The target is glyoxalase from Xanthomonas, and the binder is an antibody Fv with residues numbered sequentially along each chain.

Target sequence: MPPGKQLQRTNAISVALNVDDNLEAERVYAALADGGQGQLPIAATFWAERFGVCTDRFGVQWLVNSRYRSP

Starting antibody, VH and VL: VH: EVQLVESGGGLVQPGGSLRLSCVASGFTFNDGLMNWVRQAPGKGLEWLSYILSFINFIYYADSVKGRFTISRDNAKNSMYLQMNSLRAEDTAVYYCVRFDFVPYGGHIFAIADSWGQGTLVTVSS VL: DIVMTQSPLSLPVTPGEPASISCRSSQSYVGGYEIFPDWYLQKPGQSPQLLIYLASKRFSGVPDRFSGSGSGTDFTLKISRVEAEDVGVYYCMQTYYVFTFGQGTRLEIK

Predicted starting complex, target first:
């Protein structure tokens, strides 16, 4: 999603999921996004080794986060 | 389109407390990194704190750590800043700022794509 | 903390002429994460608005007279032809853990 464009979002259910193992986090993200939509593909961030945002086929939004990094 | 509206500013004595609110209008508040940024009169911008959506990842600038507490209520699309032990140097316009996430080079970055209008806090005897 | 240092702090410019603002970060990487500044403009009496993100990418709706460049620790915002509406204070910012702004550069029409 390019920045500067505003998404028209629904009041969908949102769930945070912590998965310590990076490969498992990627696998879980892929399974959740299957048949749905990957708004933010899972990747590294400054706070977590993996983070991604998707909506599953039932309209539930998932925020998948792996191990936190140290500053 | 997301709009951010701050409220709760006002005049307070040193040592006092105030609670600021930021209400997002439009849609889901939950996907971004929500921030407080302040600007003292005639001065530059100073980042204070952020809170990540449903994951309670919270971080504070040293200048306010221990005195200020950020929180959110996702059902109300709202973020709060509880300010205690206020000092004259806390006098500023306080902005609610949403940072969106942008993938680049195998990493995800945060960019401040939405700013509220600001609410003025004056700490004076 | 990563320090962002801007120069000049005051920039008087004749309309129609170019302007250039420098931002230097105290580090180029932290923990394998490269530091890319974003650039903001705060017009008089307004909230800041994003101009450039990730050092060089123009935000939606920003005129193409604004451009960003740089790498490592040295970054530049350029305005190819300054217009009256460009007056305000320009800030660079980095977003690694403790977000930090440069001191600001006040652009004024002389």
């Amino acid at each position: 999603m390019p920045p500067g464009k505003q998404l028209q979002r629904t009041n969908a259910i949102s769930v945070a999921l912590n998965v310590d193992d990076n490969l498992e986090a990627e696998r879980v993200y892929a399974a959740l996004a299957d048949g749905g939509q990957g708004q933010l593909p899972i990747a590294a961030t400054f706070w977590a080794e993996r983070f991604g945002v998707c909506t599953d086929r039932f309209g539930v939004q998932w925020l998948v986060n792996s191990r936190y990094r140290s500053p | 389109e997301v709009q951010l509206v701050e409220s709760g500013g006002g005049l307070v004595q040193p040592g006092g407390s105030l609670r600021l609110s930021c209400v997002a209008s439009g849609f889901t508040f939950n996907d971004g990194l929500m921030n407080w940024v302040r600007q003292a009169p005639g001065k530059g911008l100073e980042w204070l704190s952020y809170i990540l959506s449903f994951i309670n990842f919270i971080y504070y600038a040293d200048s306010v750590k221990g005195r200020f507490t950020i929180s959110r209520d996702n059902a109300k699309n709202s973020m709060y800043l509880q300010m205690n032990s206020l000092r004259a140097e806390d006098t500023a316009v306080y902005y609610c700022v949403r940072f969106d996430f942008v993938p680049y080079g195998g990493h995800i970055f945060a960019i401040a794509d939405s700013w509220g209008q600001g609410t003025l806090v004056t700490v004076s005897s | 903390d990563i320090v962002m240092t801007q120069s000049p702090l005051s920039l008087p410019v004749t309309p129609g002429e170019p302007a250039s603002i420098s931002c230097r970060s105290s580090q180029s990487y932290v923990g394998g994460y490269e530091i890319f500044p974003d650039w903001y403009l705060q017009k008089p009496g307004q909230s800041p608005q994003l101009l450039i993100y990730l050092a060089s990418k123009r935000f939606s709706g920003v005129p193409d007279r604004f451009s960003g460049s740089g790498s490592g620790t040295d970054f530049t915002l350029k305005i190819s032809r300054v217009e009256a509406e460009d007056v305000g204070v320009y800030y660079c910012m980095q977003t690694y853990y403790v977000f930090t702004f440069g001191q600001g550069t006040r652009l004024e029409i002389k």

The structures and effects described here are computed by a prediction model, not measured, and may not reflect real binding.

### Trial 1: VH G106R + VL Y97W

The candidate combining VH G106R and VL Y97W was predicted to bind more tightly than the parent sequence, here the starting antibody, and replaced it. Both residues sit in third CDR loops. VL Y97 had packed on the target's F46, S70 and P71 and hydrogen-bonded to the backbone of R69. W97 kept that packing, added W47 and R69, and moved its hydrogen bond to the backbone of F46. At VH 106, glycine's slight contact became a backbone-to-backbone hydrogen bond with A44. Tryptophan's larger aromatic surface probably suits this patch, but the two mutations were not separated.

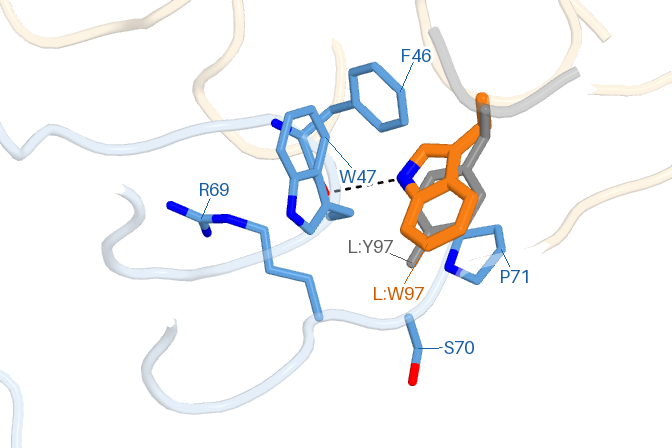
Close-up of VL Y97W with the old side chain in gray, the new one in orange and the target's F46, W47, R69, S70 and P71 in blue. These views use one predicted model apiece and draw its polar contacts as dashes; some don't hold up in repeat predictions, and the text doesn't count them.

### Trial 2: VH D31T + I55V + H107F, VL G31K

With VH D31T, I55V and H107F plus VL G31K, affinity was expected to be enhanced, and all four mutations were carried forward. The clearest change was in the first VL loop. G31 had no steady contact, whereas K31 packed on the target's P71, its side chain hydrogen-bonded to the backbones of S70 and P71, and its own backbone bonded to R69. A long, polar side chain plausibly suits that exposed backbone. In VH, F107 still packed on A44 as H107 had, while T31 and V55 made only slight contacts. The binder also shifted on the target, so no single mutation can take the credit.

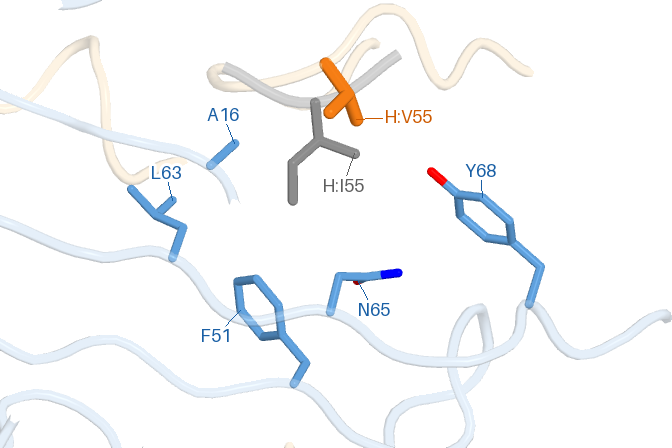
Close-up of VH I55V with the target's A16, F51, L63, N65 and Y68.

### Trial 3: VH F101E + VL F99V

Next came VH F101E with VL F99V, computed to be strongly unfavorable and not adopted. F101, in the third VH loop, packed on the target's L40, W47 and F51. E101 still lay against all three, but a negative charge is likely a poor match for such a greasy pocket. In VL, F99 had packed on F46, and the smaller V99 lost that contact. K31 also lost its packing on P71 and its backbone hydrogen bond to R69. Either mutation could have contributed.

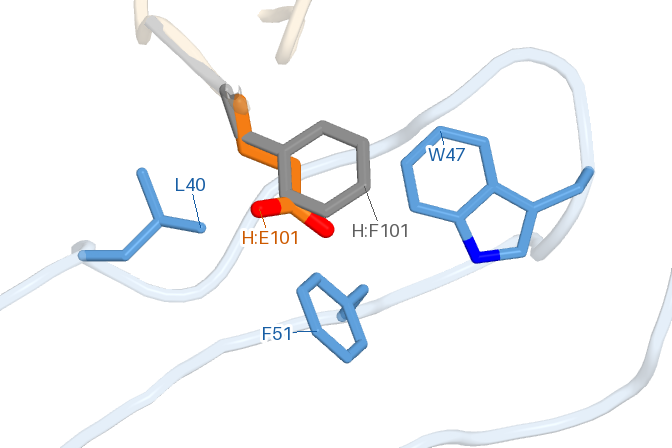
Close-up of VH F101E, with the old binder laid onto the new pose, and the target's L40, W47 and F51.

### Trial 4: VH I108Y + VL Y96E

The pair VH I108Y and VL Y96E was predicted to bind far more weakly, so the parent sequence stayed in place. I108 packed on the target's L40, A43, T45 and F51. Y108 gained P41, including a side-chain hydrogen bond to its backbone, but lost F51; the backbone bond with A44 survived. In the third VL loop, Y96 had packed on F46, which E96 only grazed. Swapping an aromatic ring for a charged group there probably costs favorable packing, though the share owed to each mutation is unknown.

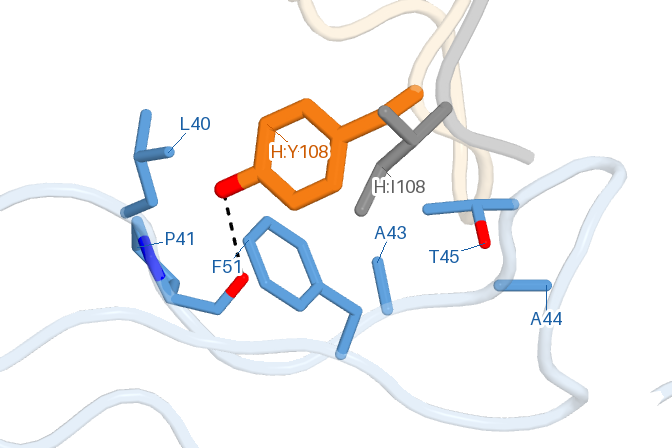
Close-up of VH I108Y, with the old binder laid onto the new pose, and the target's L40, P41, A43, A44, T45 and F51.

### Trial 5: VH Y59F + VL F99L

VH Y59F together with VL F99L was expected to reduce affinity, and neither mutation was kept. Position 59, in the second VH loop, touched the target's P71 only lightly, as tyrosine or as phenylalanine. The visible difference was in VL, where L99 gave up the packing F99 had made on F46. Losing an aromatic partner for F46 may explain the drop, but a contribution from Y59F cannot be excluded.

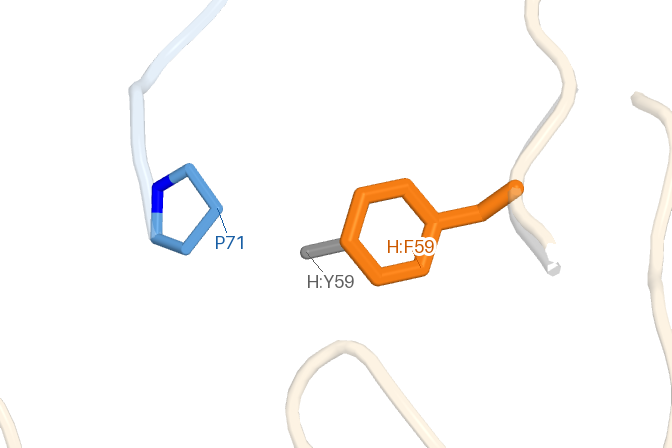
Close-up of VH Y59F, with the old binder laid onto the new pose, and the target's P71.

### Trial 6: VH F54W + I108M

This candidate carried VH F54W and I108M and was computed to be unfavorable; the parent sequence was retained. In the second VH loop, W54 kept F54's packing on the target's F51 and L63 and added W47. M108 held on to L40, T45 and the backbone bond with A44, but lost A43 and F51. VL K31 also lost its packing on P71 and its backbone bond to R69. The flexible methionine may fill the space less well than isoleucine, although the larger tryptophan could equally be at fault.

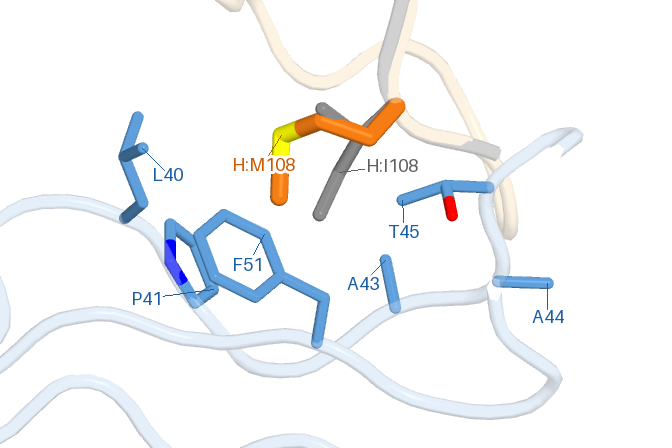
Close-up of VH I108M with the target's L40, P41, A43, A44, T45 and F51.

### Trial 7: VH L52M + F107Y, VL K31G + W97F

Four mutations, VH L52M and F107Y with VL K31G and W97F, were together predicted to bind more weakly, and none was carried forward. The VH changes left their contacts intact: M52 on the target's W47, Y107 on A44. The VL changes did not. G31 kept only the backbone bond to R69, losing the lysine side chain's bonds to S70 and P71. F97 still packed on F46, S70 and P71, but lost W47 and the hydrogen bond to the backbone of F46. Phenylalanine has no polar group to replace that bond, a likely part of the loss.

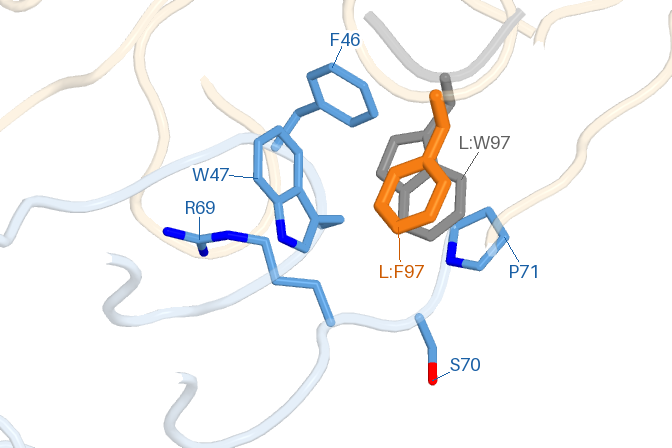
Close-up of VL W97F with the target's F46, W47, R69, S70 and P71.

### Trial 8: VH Y59M + VL W97T

VH Y59M plus VL W97T was expected to reduce affinity greatly, and the parent sequence was unchanged. M59 actually gained packing on the target's P71. T97, however, only brushed F46, R69, S70 and P71, and lost W47 and the hydrogen bond to F46. Nearby, VL K31 lost its side-chain bonds to the backbones of S70 and P71. A small threonine probably cannot cover the surface that tryptophan did, though Y59M was never tested alone.

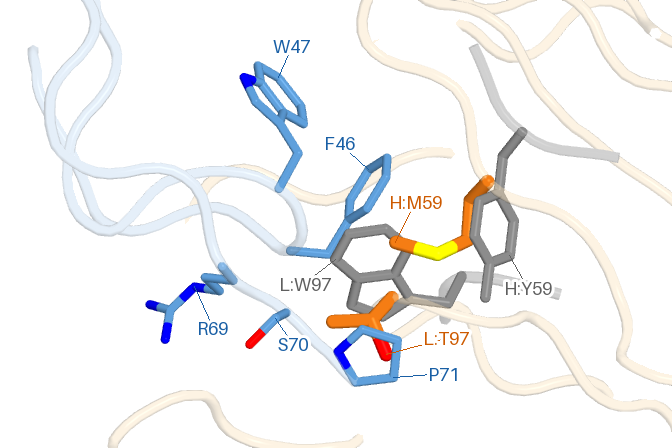
Close-up of VL W97T and VH Y59M with the target's F46, W47, R69, S70 and P71.

### Trial 9: VH N30Q + V55I + I108M, VL Y33F

The combination of VH N30Q, V55I and I108M with VL Y33F was computed to be unfavorable and was dropped. Some contacts improved: I55 packed on the target's F51 and L63, and F33, in the first VL loop, added T45 to F46. Others weakened. Q30 lost N30's light touch on S14 and L63, while M108 gained P41 but lost T45 and F51. VH F101 also let go of F51. The reduced packing around F51 by the third VH loop may matter, but four mutations together leave the cause open.

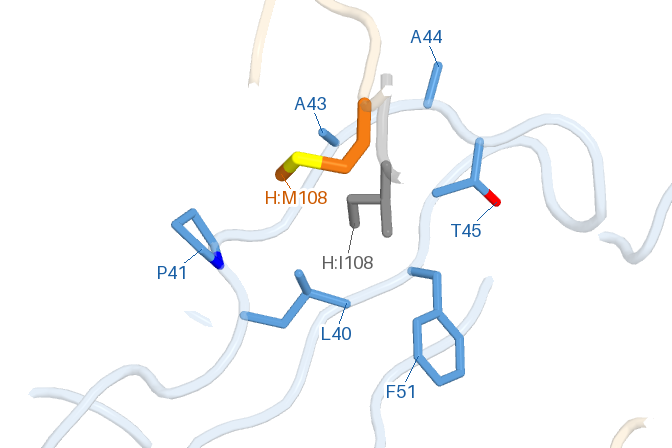
Close-up of VH I108M with the target's L40, P41, A43, A44, T45 and F51.

### Trial 10: VH V55L + Y59E

VH V55L with Y59E was predicted to bind about as tightly as the parent sequence, which therefore stayed. L55 packed on the target's F51 and N65, where V55 had only grazed Y68. E59 lost the slight contact with P71, and VL K31 gained a hydrogen bond to S70. Small gains may have offset a small loss; the contacts do not settle it.

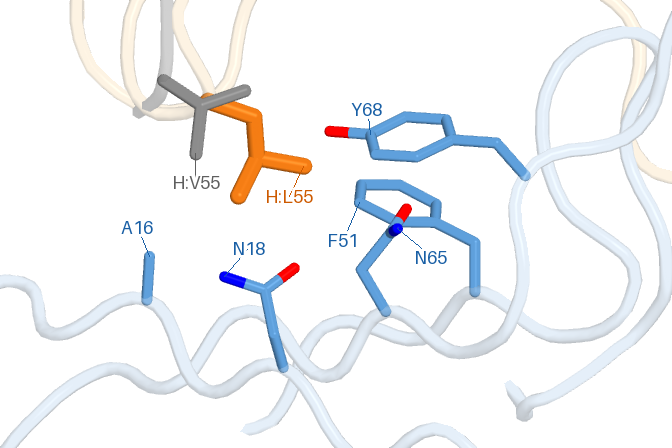
Close-up of VH V55L, with the old binder laid onto the new pose, and the target's A16, N18, F51, N65 and Y68.

### Trial 11: VH Y50V + L52Y, VL T95A + W97H

A candidate with VH Y50V and L52Y and VL T95A and W97H was expected to reduce affinity by a wide margin, and it was set aside. V50 lost Y50's packing on the target's F46. Y52 left W47 for F51 and L63. H97 kept only P71, giving up F46, W47, S70 and the hydrogen bond to F46, while A95 changed little. VL Y96 lost F46 as well. Less aromatic surface around F46 is a plausible reason, shared among several mutations.

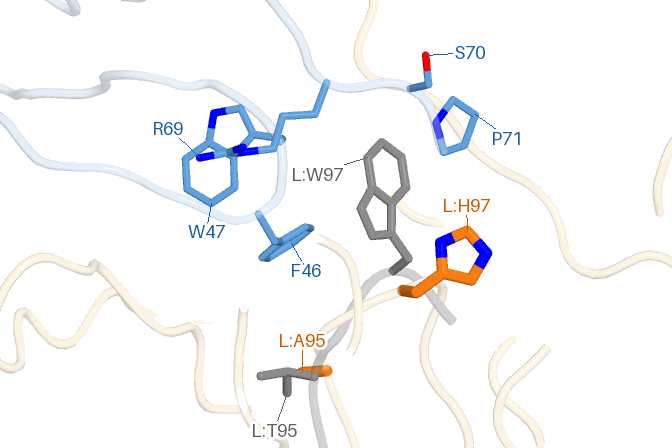
Close-up of VL W97H and T95A with the target's F46, W47, R69, S70 and P71.

### Trial 12: VH L52W + F54I + R106N + F107I

All in VH, the mutations L52W, F54I, R106N and F107I were computed to be strongly unfavorable, and the parent sequence held. W52 kept the target's W47 and added F51. I54 lost F51 but packed on V53 and L63. N106 formed a backbone bond with A44, whereas I107 merely touched A43 and A44 where F107 had packed on A44. The lost aromatic rings at 54 and 107 may have hurt, yet these contacts do not fully explain so large a drop.

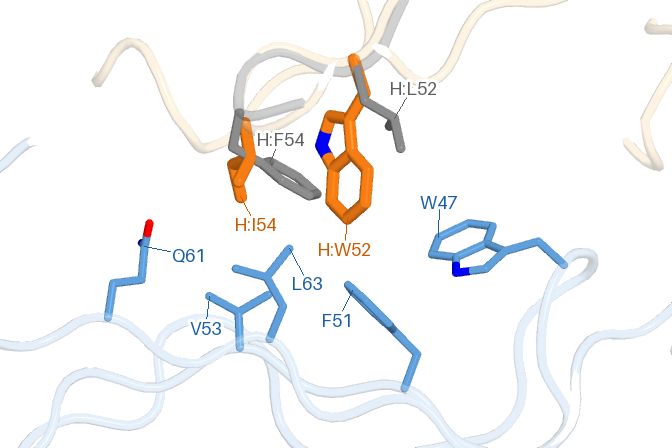
Close-up of VH F54I and L52W, with the old binder laid onto the new pose, and the target's W47, F51, V53, Q61 and L63.

### Trial 13: VH L52S + VL W97T

VH L52S and VL W97T were together predicted to bind far more weakly, and neither was adopted. Both positions went quiet: S52 lost L52's packing on the target's W47, and T97 kept no steady contact at all. VL K31 also lost its packing on P71 and its bond to that residue's backbone. Small, polar side chains are probably poor substitutes on this hydrophobic surface.

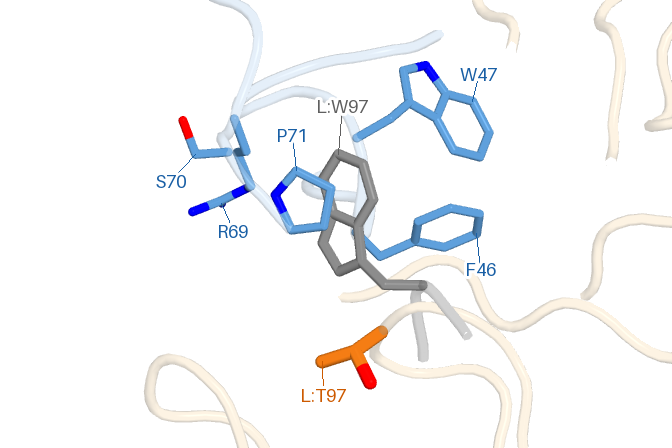
Close-up of VL W97T with the target's F46, W47, R69, S70 and P71.

### Trial 14: VH Y59W + I108M

With VH Y59W and I108M, affinity was expected to fall sharply, so the parent sequence was kept. W59 gained packing on the target's P71. M108 kept L40, A43 and the backbone bond with A44 but lost T45 and F51, and VH F101 lost F51 too. VH R106 also came close to the target's R50, where like charges should repel. That may add to the penalty, but the size of the drop is not clearly explained.

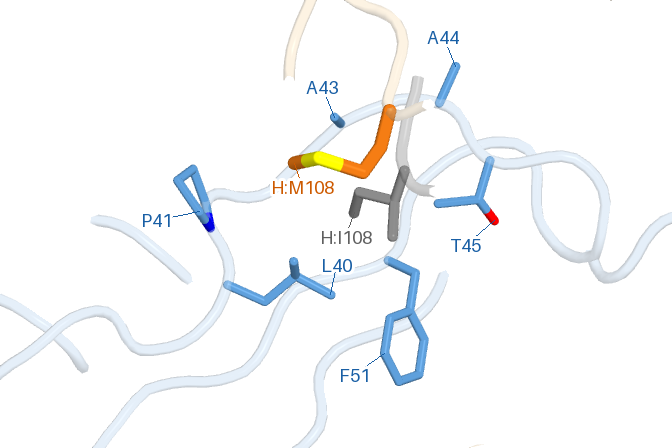
Close-up of VH I108M with the target's L40, P41, A43, A44, T45 and F51.

### Trial 15: VH F101L + A110P

The VH pair F101L and A110P was computed to be favorable, and both mutations were carried forward. L101 packed on the same target residues as F101: L40, W47 and F51. A110, later in the same loop, had made no steady contact, while P110 packed on F46. VL Y96 also reached P71, and VL K31 gained a hydrogen bond to S70. The added hydrophobic contact at F46 is a reasonable explanation, but F101L may have helped too.

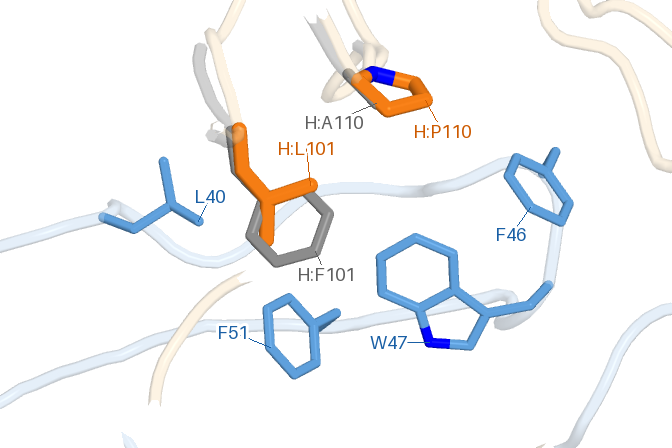
Close-up of VH F101L and A110P with the target's L40, F46, W47 and F51.

### The best design

This last candidate was the best overall, predicted to bind far more tightly than the starting antibody. It carries VH D31T, I55V, F101L, G106R, H107F and A110P, and VL G31K and Y97W.

Final antibody, VH and VL: VH: EVQLVESGGGLVQPGGSLRLSCVASGFTFNTGLMNWVRQAPGKGLEWLSYILSFVNFIYYADSVKGRFTISRDNAKNSMYLQMNSLRAEDTAVYYCVRFDLVPYGRFIFPIADSWGQGTLVTVSS VL: DIVMTQSPLSLPVTPGEPASISCRSSQSYVKGYEIFPDWYLQKPGQSPQLLIYLASKRFSGVPDRFSGSGSGTDFTLKISRVEAEDVGVYYCMQTYWVFTFGQGTRLEIK

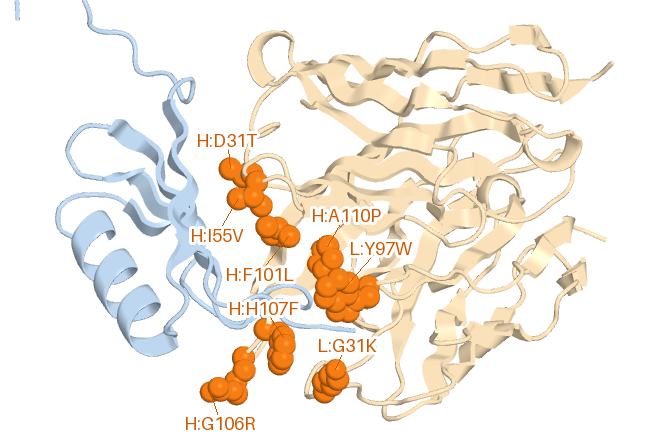
The whole final complex, with the target in pale blue, the binder in pale orange and the side chains that differ from the start as orange spheres.

### What this target wants from a binder

The predictions favor broad hydrophobic and aromatic coverage of the target's L40, F46, W47 and F51, with polar anchoring at R69 to P71. VL 97 favors tryptophan: phenylalanine, threonine and histidine all lost contacts in weaker candidates. VL 31 favors lysine, whose side chain can bond to the target's backbone. VL 96 and 99 favor aromatic residues that pack on F46.

In VH, position 108 favors isoleucine. Tyrosine and methionine always lost F51, even though the backbone bond with A44 remained. Position 101 favors a hydrophobic residue, with leucine in the best design and glutamate in a much weaker one. Leucine at 52 and phenylalanine at 54 and 107 were never improved upon, and proline at 110 adds contact with F46.

Position 59 is a caution. Methionine and tryptophan gained P71 in much weaker candidates, while glutamate lost it with no overall change, so extra contact there is a poor guide. What to avoid is acidic or small polar side chains in the hydrophobic center. Because every mutation was tested alongside others, these remain predicted preferences, not isolated effects.